Mutating a nanobody against an actinomycete cupin protein

The target was a Cupin 2 conserved barrel domain-containing protein from Actinomycetes, possibly one domain of a longer chain. Its binding site lay mostly on β-strands, with neighboring loops at the margins.

Target sequence: MDARRVRRWSVVLQPGEALDYVAADWADTLVVVTRGELELECRSGRRARFAAGAVLAPAAIPVRRLLNPGPEPLMLSAVARRPHR

Starting binder, a 126-residue nanobody: QVQLQESGGGLVQPGSSLRLSCAASGFTFSDYGMHWVRQAPGKGPEWVSIINGRSLLINYATSVKGRFSISRDNPSKTLYLQMNSLRPEDSAVYYCARAKKRTILYIGDLDGIDYRGQGTQVTVSS

Predicted starting complex, target first:
């Protein structure tokens, strides 16, 4: 795979930390929860949780924030086409 | 004022080891991921390695994996690169660099860096 056409990144959130969702950062992105538990807070206020091993496309969901509700570090691995920032 | 100062470079023979250090100041060191980047003469910069603020995420370029080891000591605000089994193609100026974002760590991507130091020269003679 040509790394210049695909961007890889990771997110690490400590217990109780949150990350505001910025659509440009997550466009065309596939995310795997590699450790811990991810909670997505939707723009409606609804929340969903995803355990380690879950695979999601955040752009398909009206996400407002990503949160770590659990007692251990949350780790996400992400792959996207090289987006315009 | 963010400051990053690399040291530990030098002239060595193939197969040798070197340990690079980077002293950081002007920001909360433990909150930021850190990178090593290198640039050989006449070439563009090449990403080498990343470590997150709490040493939970570590990754390497394939060209150095298994030979180089990144680490950090947050109390002393120091980033390290242990370079073993050095080869002539490792010759470059090595830069310590700070991740642009605190929680999103781009792997293999120089656009994820906001500050770097002045560099330390590593020369591996053939």
């Amino acid at each position: 795979m040509d790394a210049r056409r695909v961007r890889r990144w990771s997110v690490v959130l400590q217990p109780g930390e949150a990350l505001d969702y910025v659509a440009a950062d997550w466009a065309d992105t596939l995310v795997v929860v590699t450790r811990g538990e991810l909670e997505l807070e939707c723009r409606s206020g609804r929340r969903a949780r995803f355990a380690a091993g879950a695979v999601l496309a955040p752009a398909a969901i009206p996400v407002r924030r990503l949160l770590n509700p659990g007692p251990e570090p949350l780790m996400l691995s992400a792959v996207a086409r090289r987006p315009h920032r | 004022q963010v400051q990053l100062q690399e040291s530990g470079g030098g002239l060595v023979q193939p197969g040798s080891s070197l340990r690079l250090s980077c002293a950081a100041s002007g920001f909360t060191f433990s909150d930021y991921g850190m990178h090593w980047v290198r640039q050989a003469p006449g070439k563009g910069p090449e990403w080498v390695s990343i470590i997150n603020g709490r040493s939970l995420l570590i990754n390497y370029a394939t060209s150095v994996k298994g030979r180089f080891s990144i680490s950090r000591d947050n109390p002393s605000k120091t980033l390290y690169l242990q370079m073993n089994s050095l080869r002539p193609e490792d010759s470059a100026v090595y830069y310590c660099a700070r991740a642009k974002k605190r929680t999103i760590l781009y792997i293999g991507d120089l656009d994820g860096i906001d500050y770097r130091g002045q560099g330390t020269q590593v020369t591996v003679s053939s």

Residues are numbered sequentially along each chain, not by an antibody scheme. At the start, the binder's CDR3 loop ran alongside target R7 to S10, joined to that strand by backbone hydrogen bonds, while CDR2 rested against target S10, Q14 and P73. All structures and binding effects here were computed, and experiments might show something different. Each design was compared with the baseline, the best sequence up to that point.

1. The N52→D/L105→H variant was predicted to bind more strongly than the starting nanobody. In CDR3, H105 kept the backbone hydrogen bond to target S10 and added packing against target V12, which leucine had lacked. In CDR2, position 52 only grazed that valine before and after. The flat histidine ring may have fitted the strand surface better, although the mutations were not tested apart. Both entered the baseline.

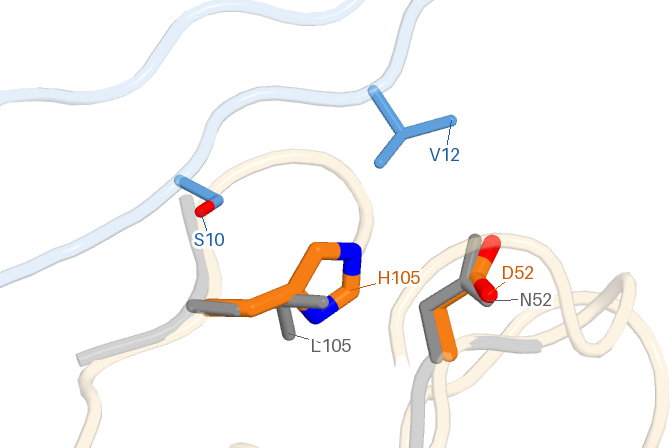
Binder L105→H and N52→D near target S10 and V12, with old side chains in gray, new ones in orange and target residues in blue. In every panel, a dashed line is a polar contact in that particular model; the text follows the consensus of the predictions, so the two can differ.

2. The modelled effect of H105→Q/D109→Y on binding was severely detrimental, and the baseline stood. The variant could not be placed reliably on the target, so its contacts were unknown. It lacked both the ring that had covered target V12 and the negative charge that had paired with target R7, and either loss could have mattered.

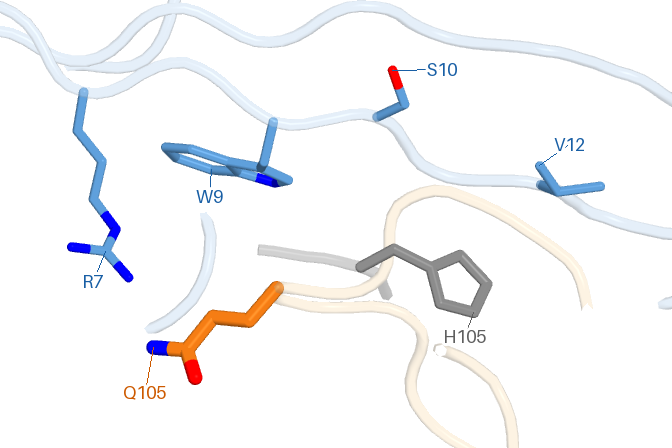
Binder H105→Q with target R7, W9, S10 and V12.

3. The D52→T/K101→H variant showed reduced predicted binding and was dropped. T52 lost the faint contact with target V12, and H101, a mostly uncharged residue, did not keep lysine's salt bridge to target D25. Binder L57 also came away from target S10, suggesting that CDR2 had shifted.

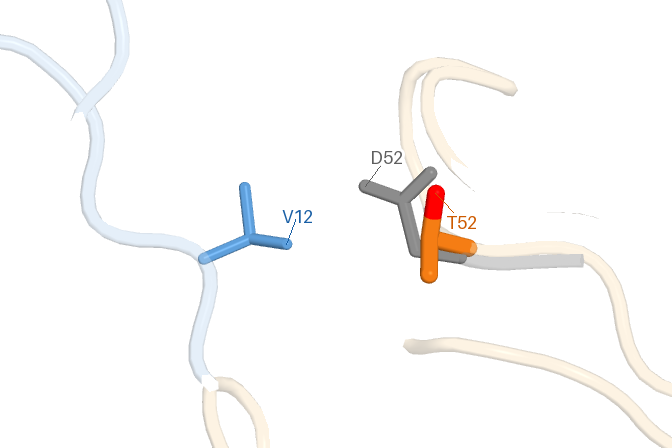
Binder D52→T beside target V12.

4. In the prediction, D52→F/I104→L seemed to hurt binding badly, and neither mutation was kept. No dependable complex emerged. In the baseline, binder I104 had rested on the hydrophobic pair of target W9 and L19. Leucine branches differently and may have fitted less well, or phenylalanine may have crowded CDR2.

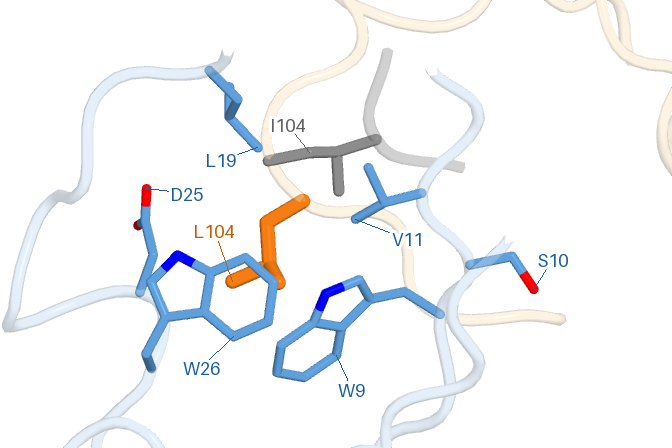
Binder I104→L, overlaid on the baseline pose, near target W9, V11 and L19.

5. The I104→R/Y106→K variant was expected to bind far less strongly and was discarded. Its position on the target was uncertain. Binder I104 had contacted target W9 and L19, and binder Y106 target R7 and W9. Flexible, positively charged side chains were plausibly a poor match for a hydrophobic patch bordered by arginine.

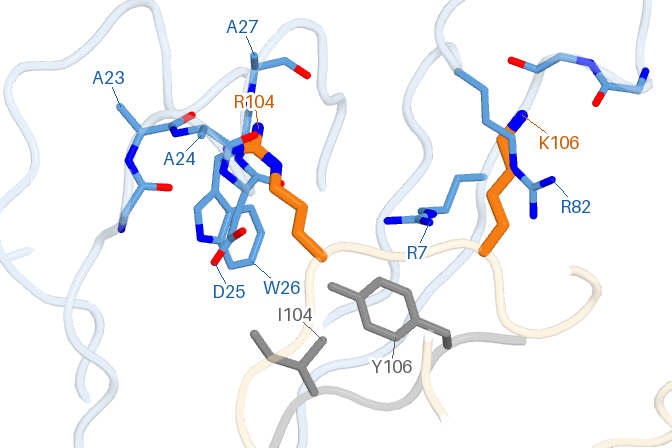
Binder I104→R/Y106→K, overlaid on the baseline pose, with target residues including R7, D25, W26 and R82.

6. The computed effect of L56→V/D109→P was strongly unfavorable, leaving the baseline unchanged. With no trustworthy pose, only the old contacts offered clues. Valine shortened a CDR2 side chain that had reached target P73 and M75, while proline removed the acidic partner of target R7 and restricted the CDR3 backbone.

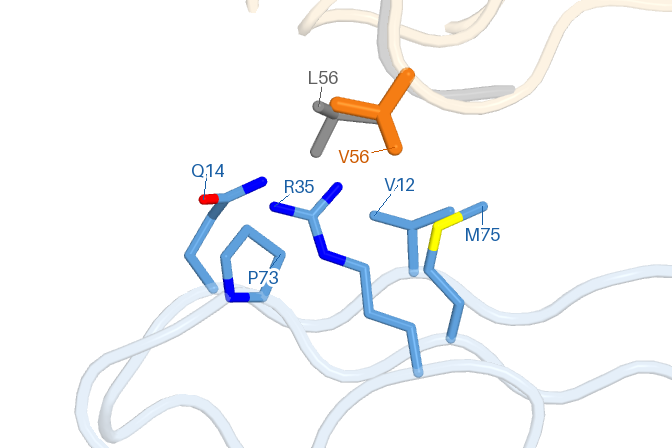
Binder L56→V, overlaid on the baseline pose, near target Q14, P73 and M75.

7. The I104→L/D111→N variant showed greatly reduced binding in the model and was set aside. It adopted no convincing pose. Asparagine removed the charge with which the baseline's D111 had paired with target R7. Leucine at binder position 104 had again accompanied a large loss, hinting that target W9 and L19 preferred isoleucine's shape.

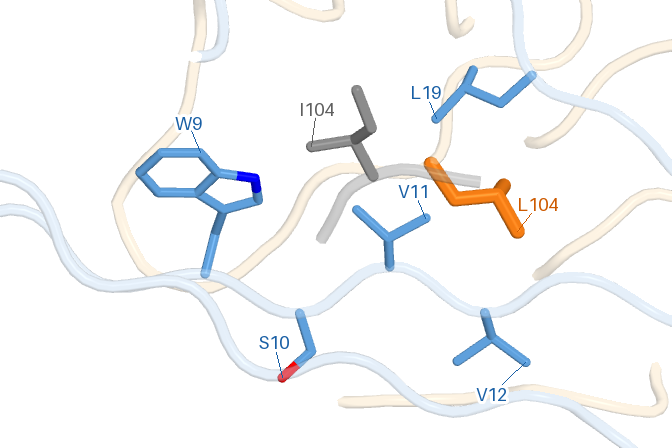
Binder I104→L with target W9, S10, V11, V12 and L19.

8. As modelled, D52→V/I107→L appeared to weaken binding sharply, so the baseline stayed. The new contacts could not be determined. Binder I107 had made a backbone hydrogen bond to target R8 and packed against target R8 and W9. Its β-branched side chain favors an extended strand more than leucine does, but the CDR2 mutation could equally have been responsible.

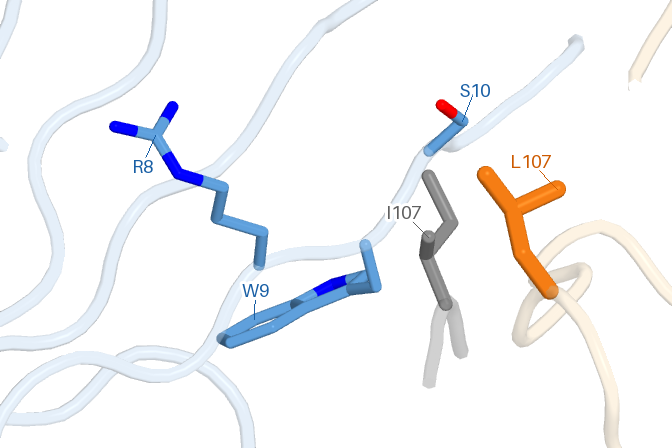
Binder I107→L beside target R8, W9 and S10.

9. The D31→E/T103→R variant was predicted to bind more tightly and became the baseline. Like threonine, R103 made a backbone hydrogen bond to target V12 and lay against target L13, but its long, positive side chain also formed a salt bridge with target E17. That was the likelier source of the gain, since position 31 in CDR1 had no lasting contact in either form.

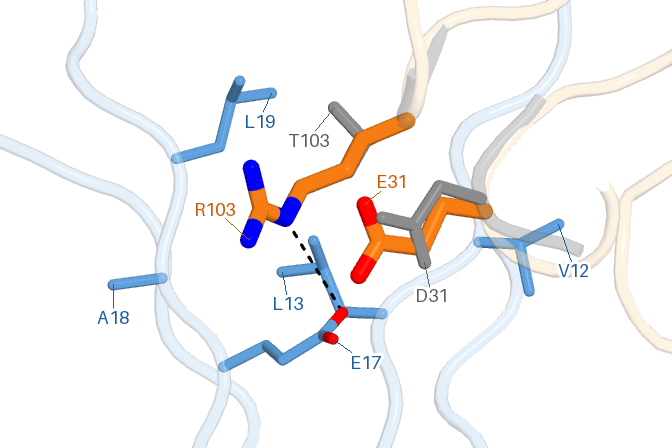
Binder T103→R and D31→E, with target V12, L13, E17 and L19.

10. The predicted effect of K101→N/R103→Y on binding was favorable, and both mutations were carried forward. The salt bridges to target D25 and E17 disappeared. However, Y103 kept the backbone bond to target V12 and spread across target L13, E17 and L19, while binder R54 gained packing on target Q14. Broad aromatic contact apparently could outweigh charge pairs, which often contribute little when exposed to water.

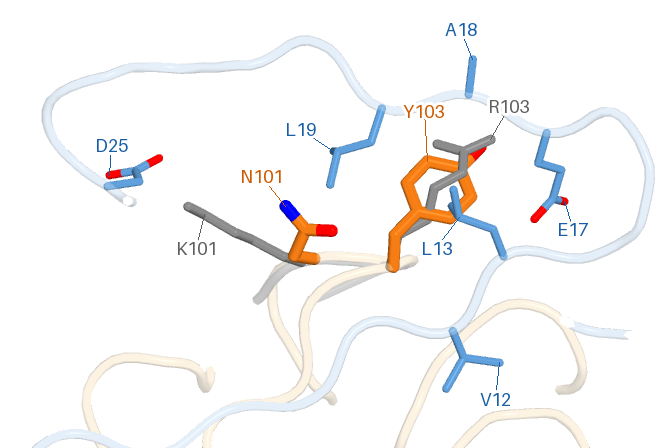
Binder R103→Y and K101→N, with target L13, E17, L19 and D25.

11. The I107→V/D109→Y variant showed much weaker computed binding and was not retained. V107 preserved the backbone bond to target R8, but the smaller side chain no longer packed against target R8 and W9. Y109 leaned on target R7 and hydrogen-bonded to the backbone of target V6. These additions seemingly did not repay the lost packing and the lost salt bridge to target R7.

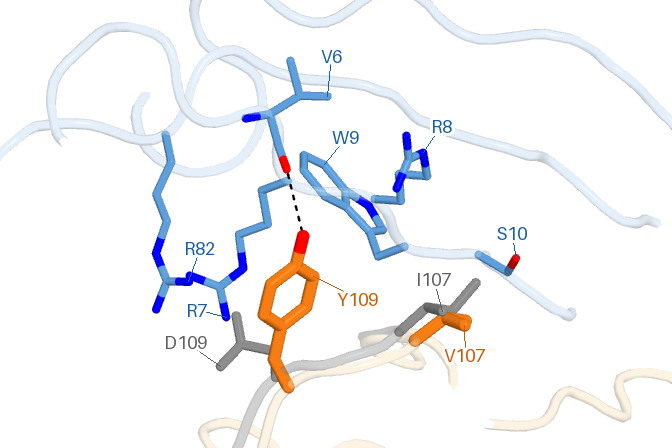
Binder I107→V/D109→Y near target V6, R7, R8 and W9.

12. In the model, R54→N/H105→L seemed to hurt binding, and the baseline held. The shorter N54 only brushed target Q14, and L105 kept its backbone bond to target S10 but lost the packing on target V12. Binder Y103 also lost contact with target E17, so several explanations were possible.

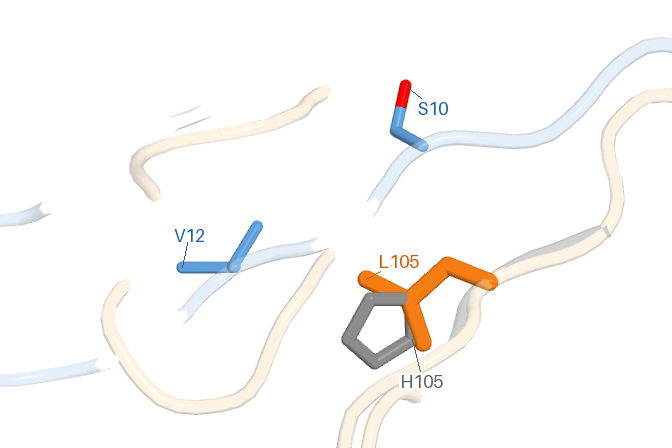
Binder H105→L beside target S10 and V12.

13. The G53→P/H105→L variant was expected to bind less strongly and was dropped. Binder position 53 made no persistent contact as glycine or proline, whereas L105 again gave up target V12. The repeated loss pointed toward the histidine ring, though proline might also have strained CDR2.

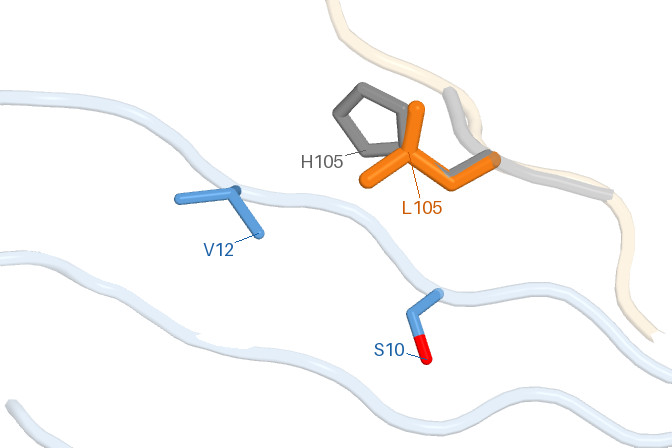
Binder H105→L with target S10 and V12.

14. The modelled effect of R102→P/H105→L was detrimental, and neither mutation was adopted. Binder position 102 had no stable target contact before or after, and packing on target V12 vanished once more. Similar losses with three different partner mutations implicated leucine 105, even though its backbone bond to target S10 survived each time.

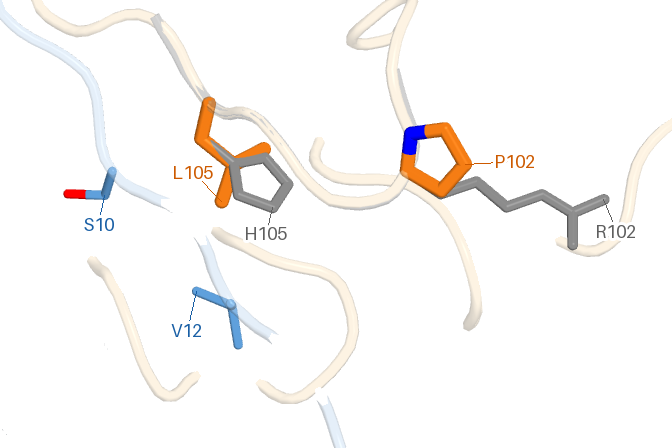
Binder H105→L and R102→P, with target S10 and V12.

15. The Y103→T/H105→E variant showed far poorer predicted binding and was discarded. No reliable pose was found. Together the mutations removed the rings that had covered target V12, L13, E17 and L19. A small threonine and a charged glutamate were probably poor substitutes on this largely nonpolar surface.

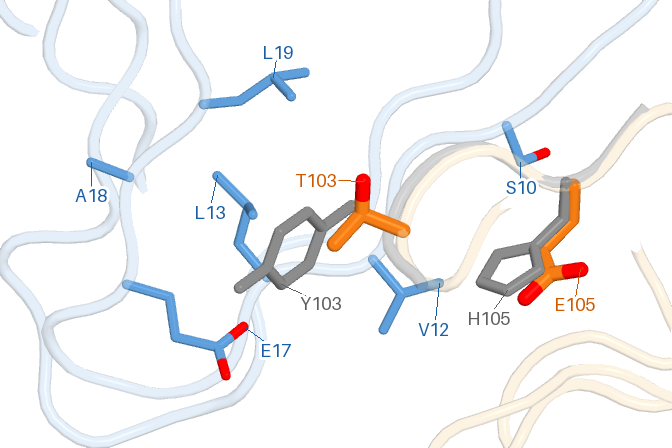
Binder Y103→T/H105→E near target V12, L13, E17 and L19.

16. By prediction, D52→L/R54→H appeared to damage binding heavily, and the baseline remained. L52 packed against target V12, as aspartate did in this baseline, but H54 barely reached target Q14 and binder L57 lost its contact with target S10. CDR2 may have been unseated, although these modest changes did not fully explain so large a drop.

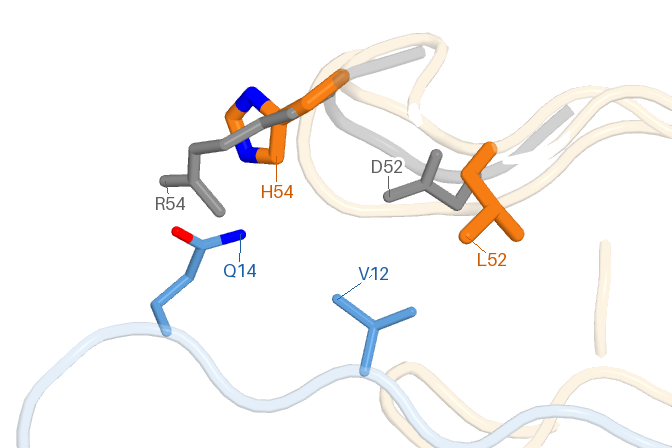
Binder R54→H and D52→L near target V12 and Q14.

17. The H105→Y/D111→W variant was predicted to bind about as strongly as the baseline, which was kept. Y105 reproduced both the backbone bond to target S10 and the packing on target V12, supporting the idea that a flat ring suited this spot. Binder position 111 only skimmed target R7 as either residue, which may explain why it tolerated tryptophan.

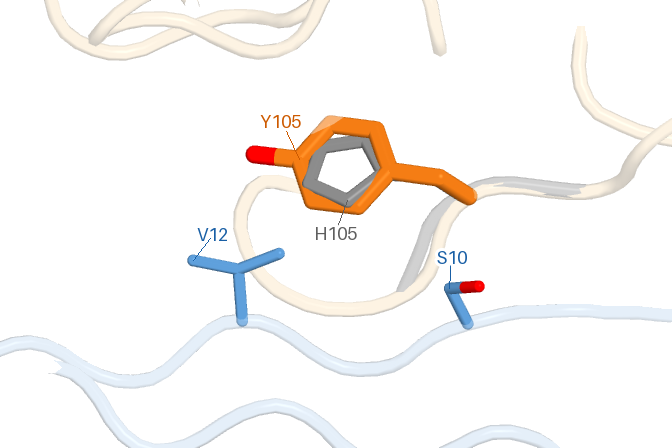
Binder H105→Y beside target S10 and V12.

18. The computed effect of R54→K/Y106→F was roughly neutral, so the baseline did not change. F106 lay against target R7 and W9 as tyrosine had, suggesting that the ring mattered more than its hydroxyl. K54 made only glancing contact with target Q14, at no evident cost.

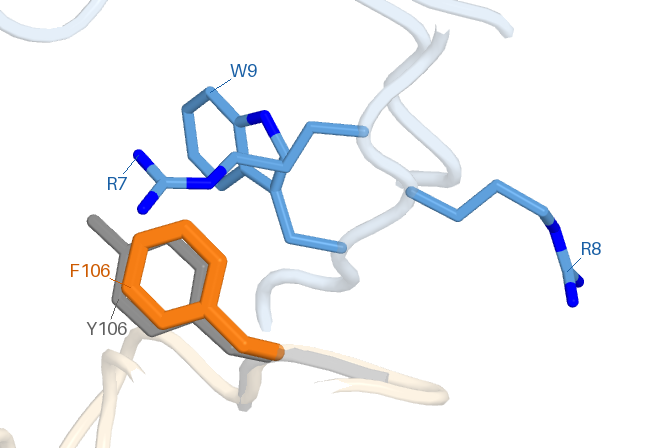
Binder Y106→F with target R7, R8 and W9.

19. The R54→N/H105→Y variant showed essentially unchanged predicted binding and did not replace the baseline. N54 loosened the contact with target Q14, while Y105 maintained those with target S10 and V12. Design 12 differed only in having leucine at binder position 105 and had lost ground, which strengthened the case for a ring there.

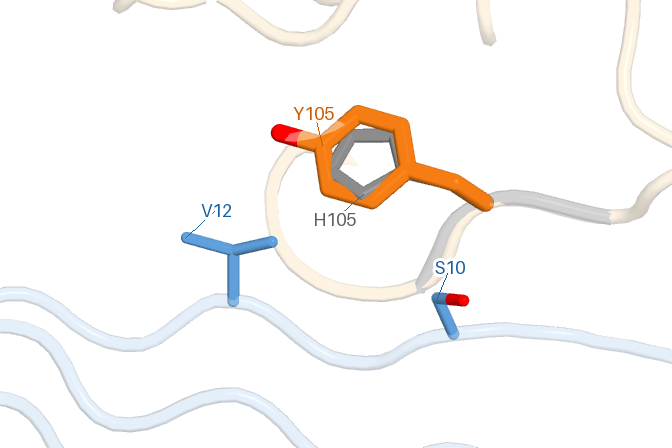
Binder H105→Y near target S10 and V12.

The best overall was design 10, with far better predicted binding than the start and a confidently modelled interface. Relative to the starting nanobody, it carried D31→E/N52→D/K101→N/T103→Y/L105→H.

Final sequence: QVQLQESGGGLVQPGSSLRLSCAASGFTFSEYGMHWVRQAPGKGPEWVSIIDGRSLLINYATSVKGRFSISRDNPSKTLYLQMNSLRPEDSAVYYCARAKNRYIHYIGDLDGIDYRGQGTQVTVSS

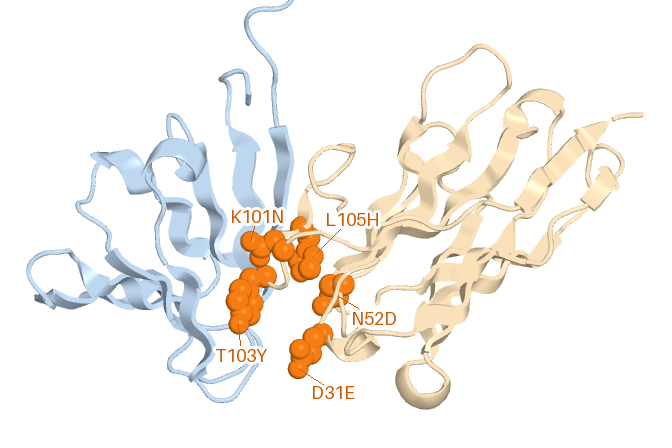
The whole final complex, with the target in pale blue, the binder in pale orange and side chains that differ from the start as orange spheres.

For this target, the predictions favored a CDR3 that paired with the target strand, with binder positions 103, 105 and 107 hydrogen-bonding through their backbones to target V12, S10 and R8. Along that stretch they favored tyrosine at 103 to cover target L13, E17 and L19, and histidine or tyrosine at 105 to cover target V12. Around target W9, the best designs kept isoleucine at binder 104 and 107 and an aromatic ring at 106, with binder D109 pairing with target R7. In CDR2 they kept D52, L56 and L57, against target V12, P73/M75 and S10 respectively. Binder positions 54, 101 and 111 accepted some substitutions.

The predictions argued against leucine or flexible polar residues at binder 105, reshaping either isoleucine, placing positive charges at 104 and 106, and replacing D52 or D109. Because mutations always came in pairs, most of these preferences remain inferences, with the ring at 105 the best supported.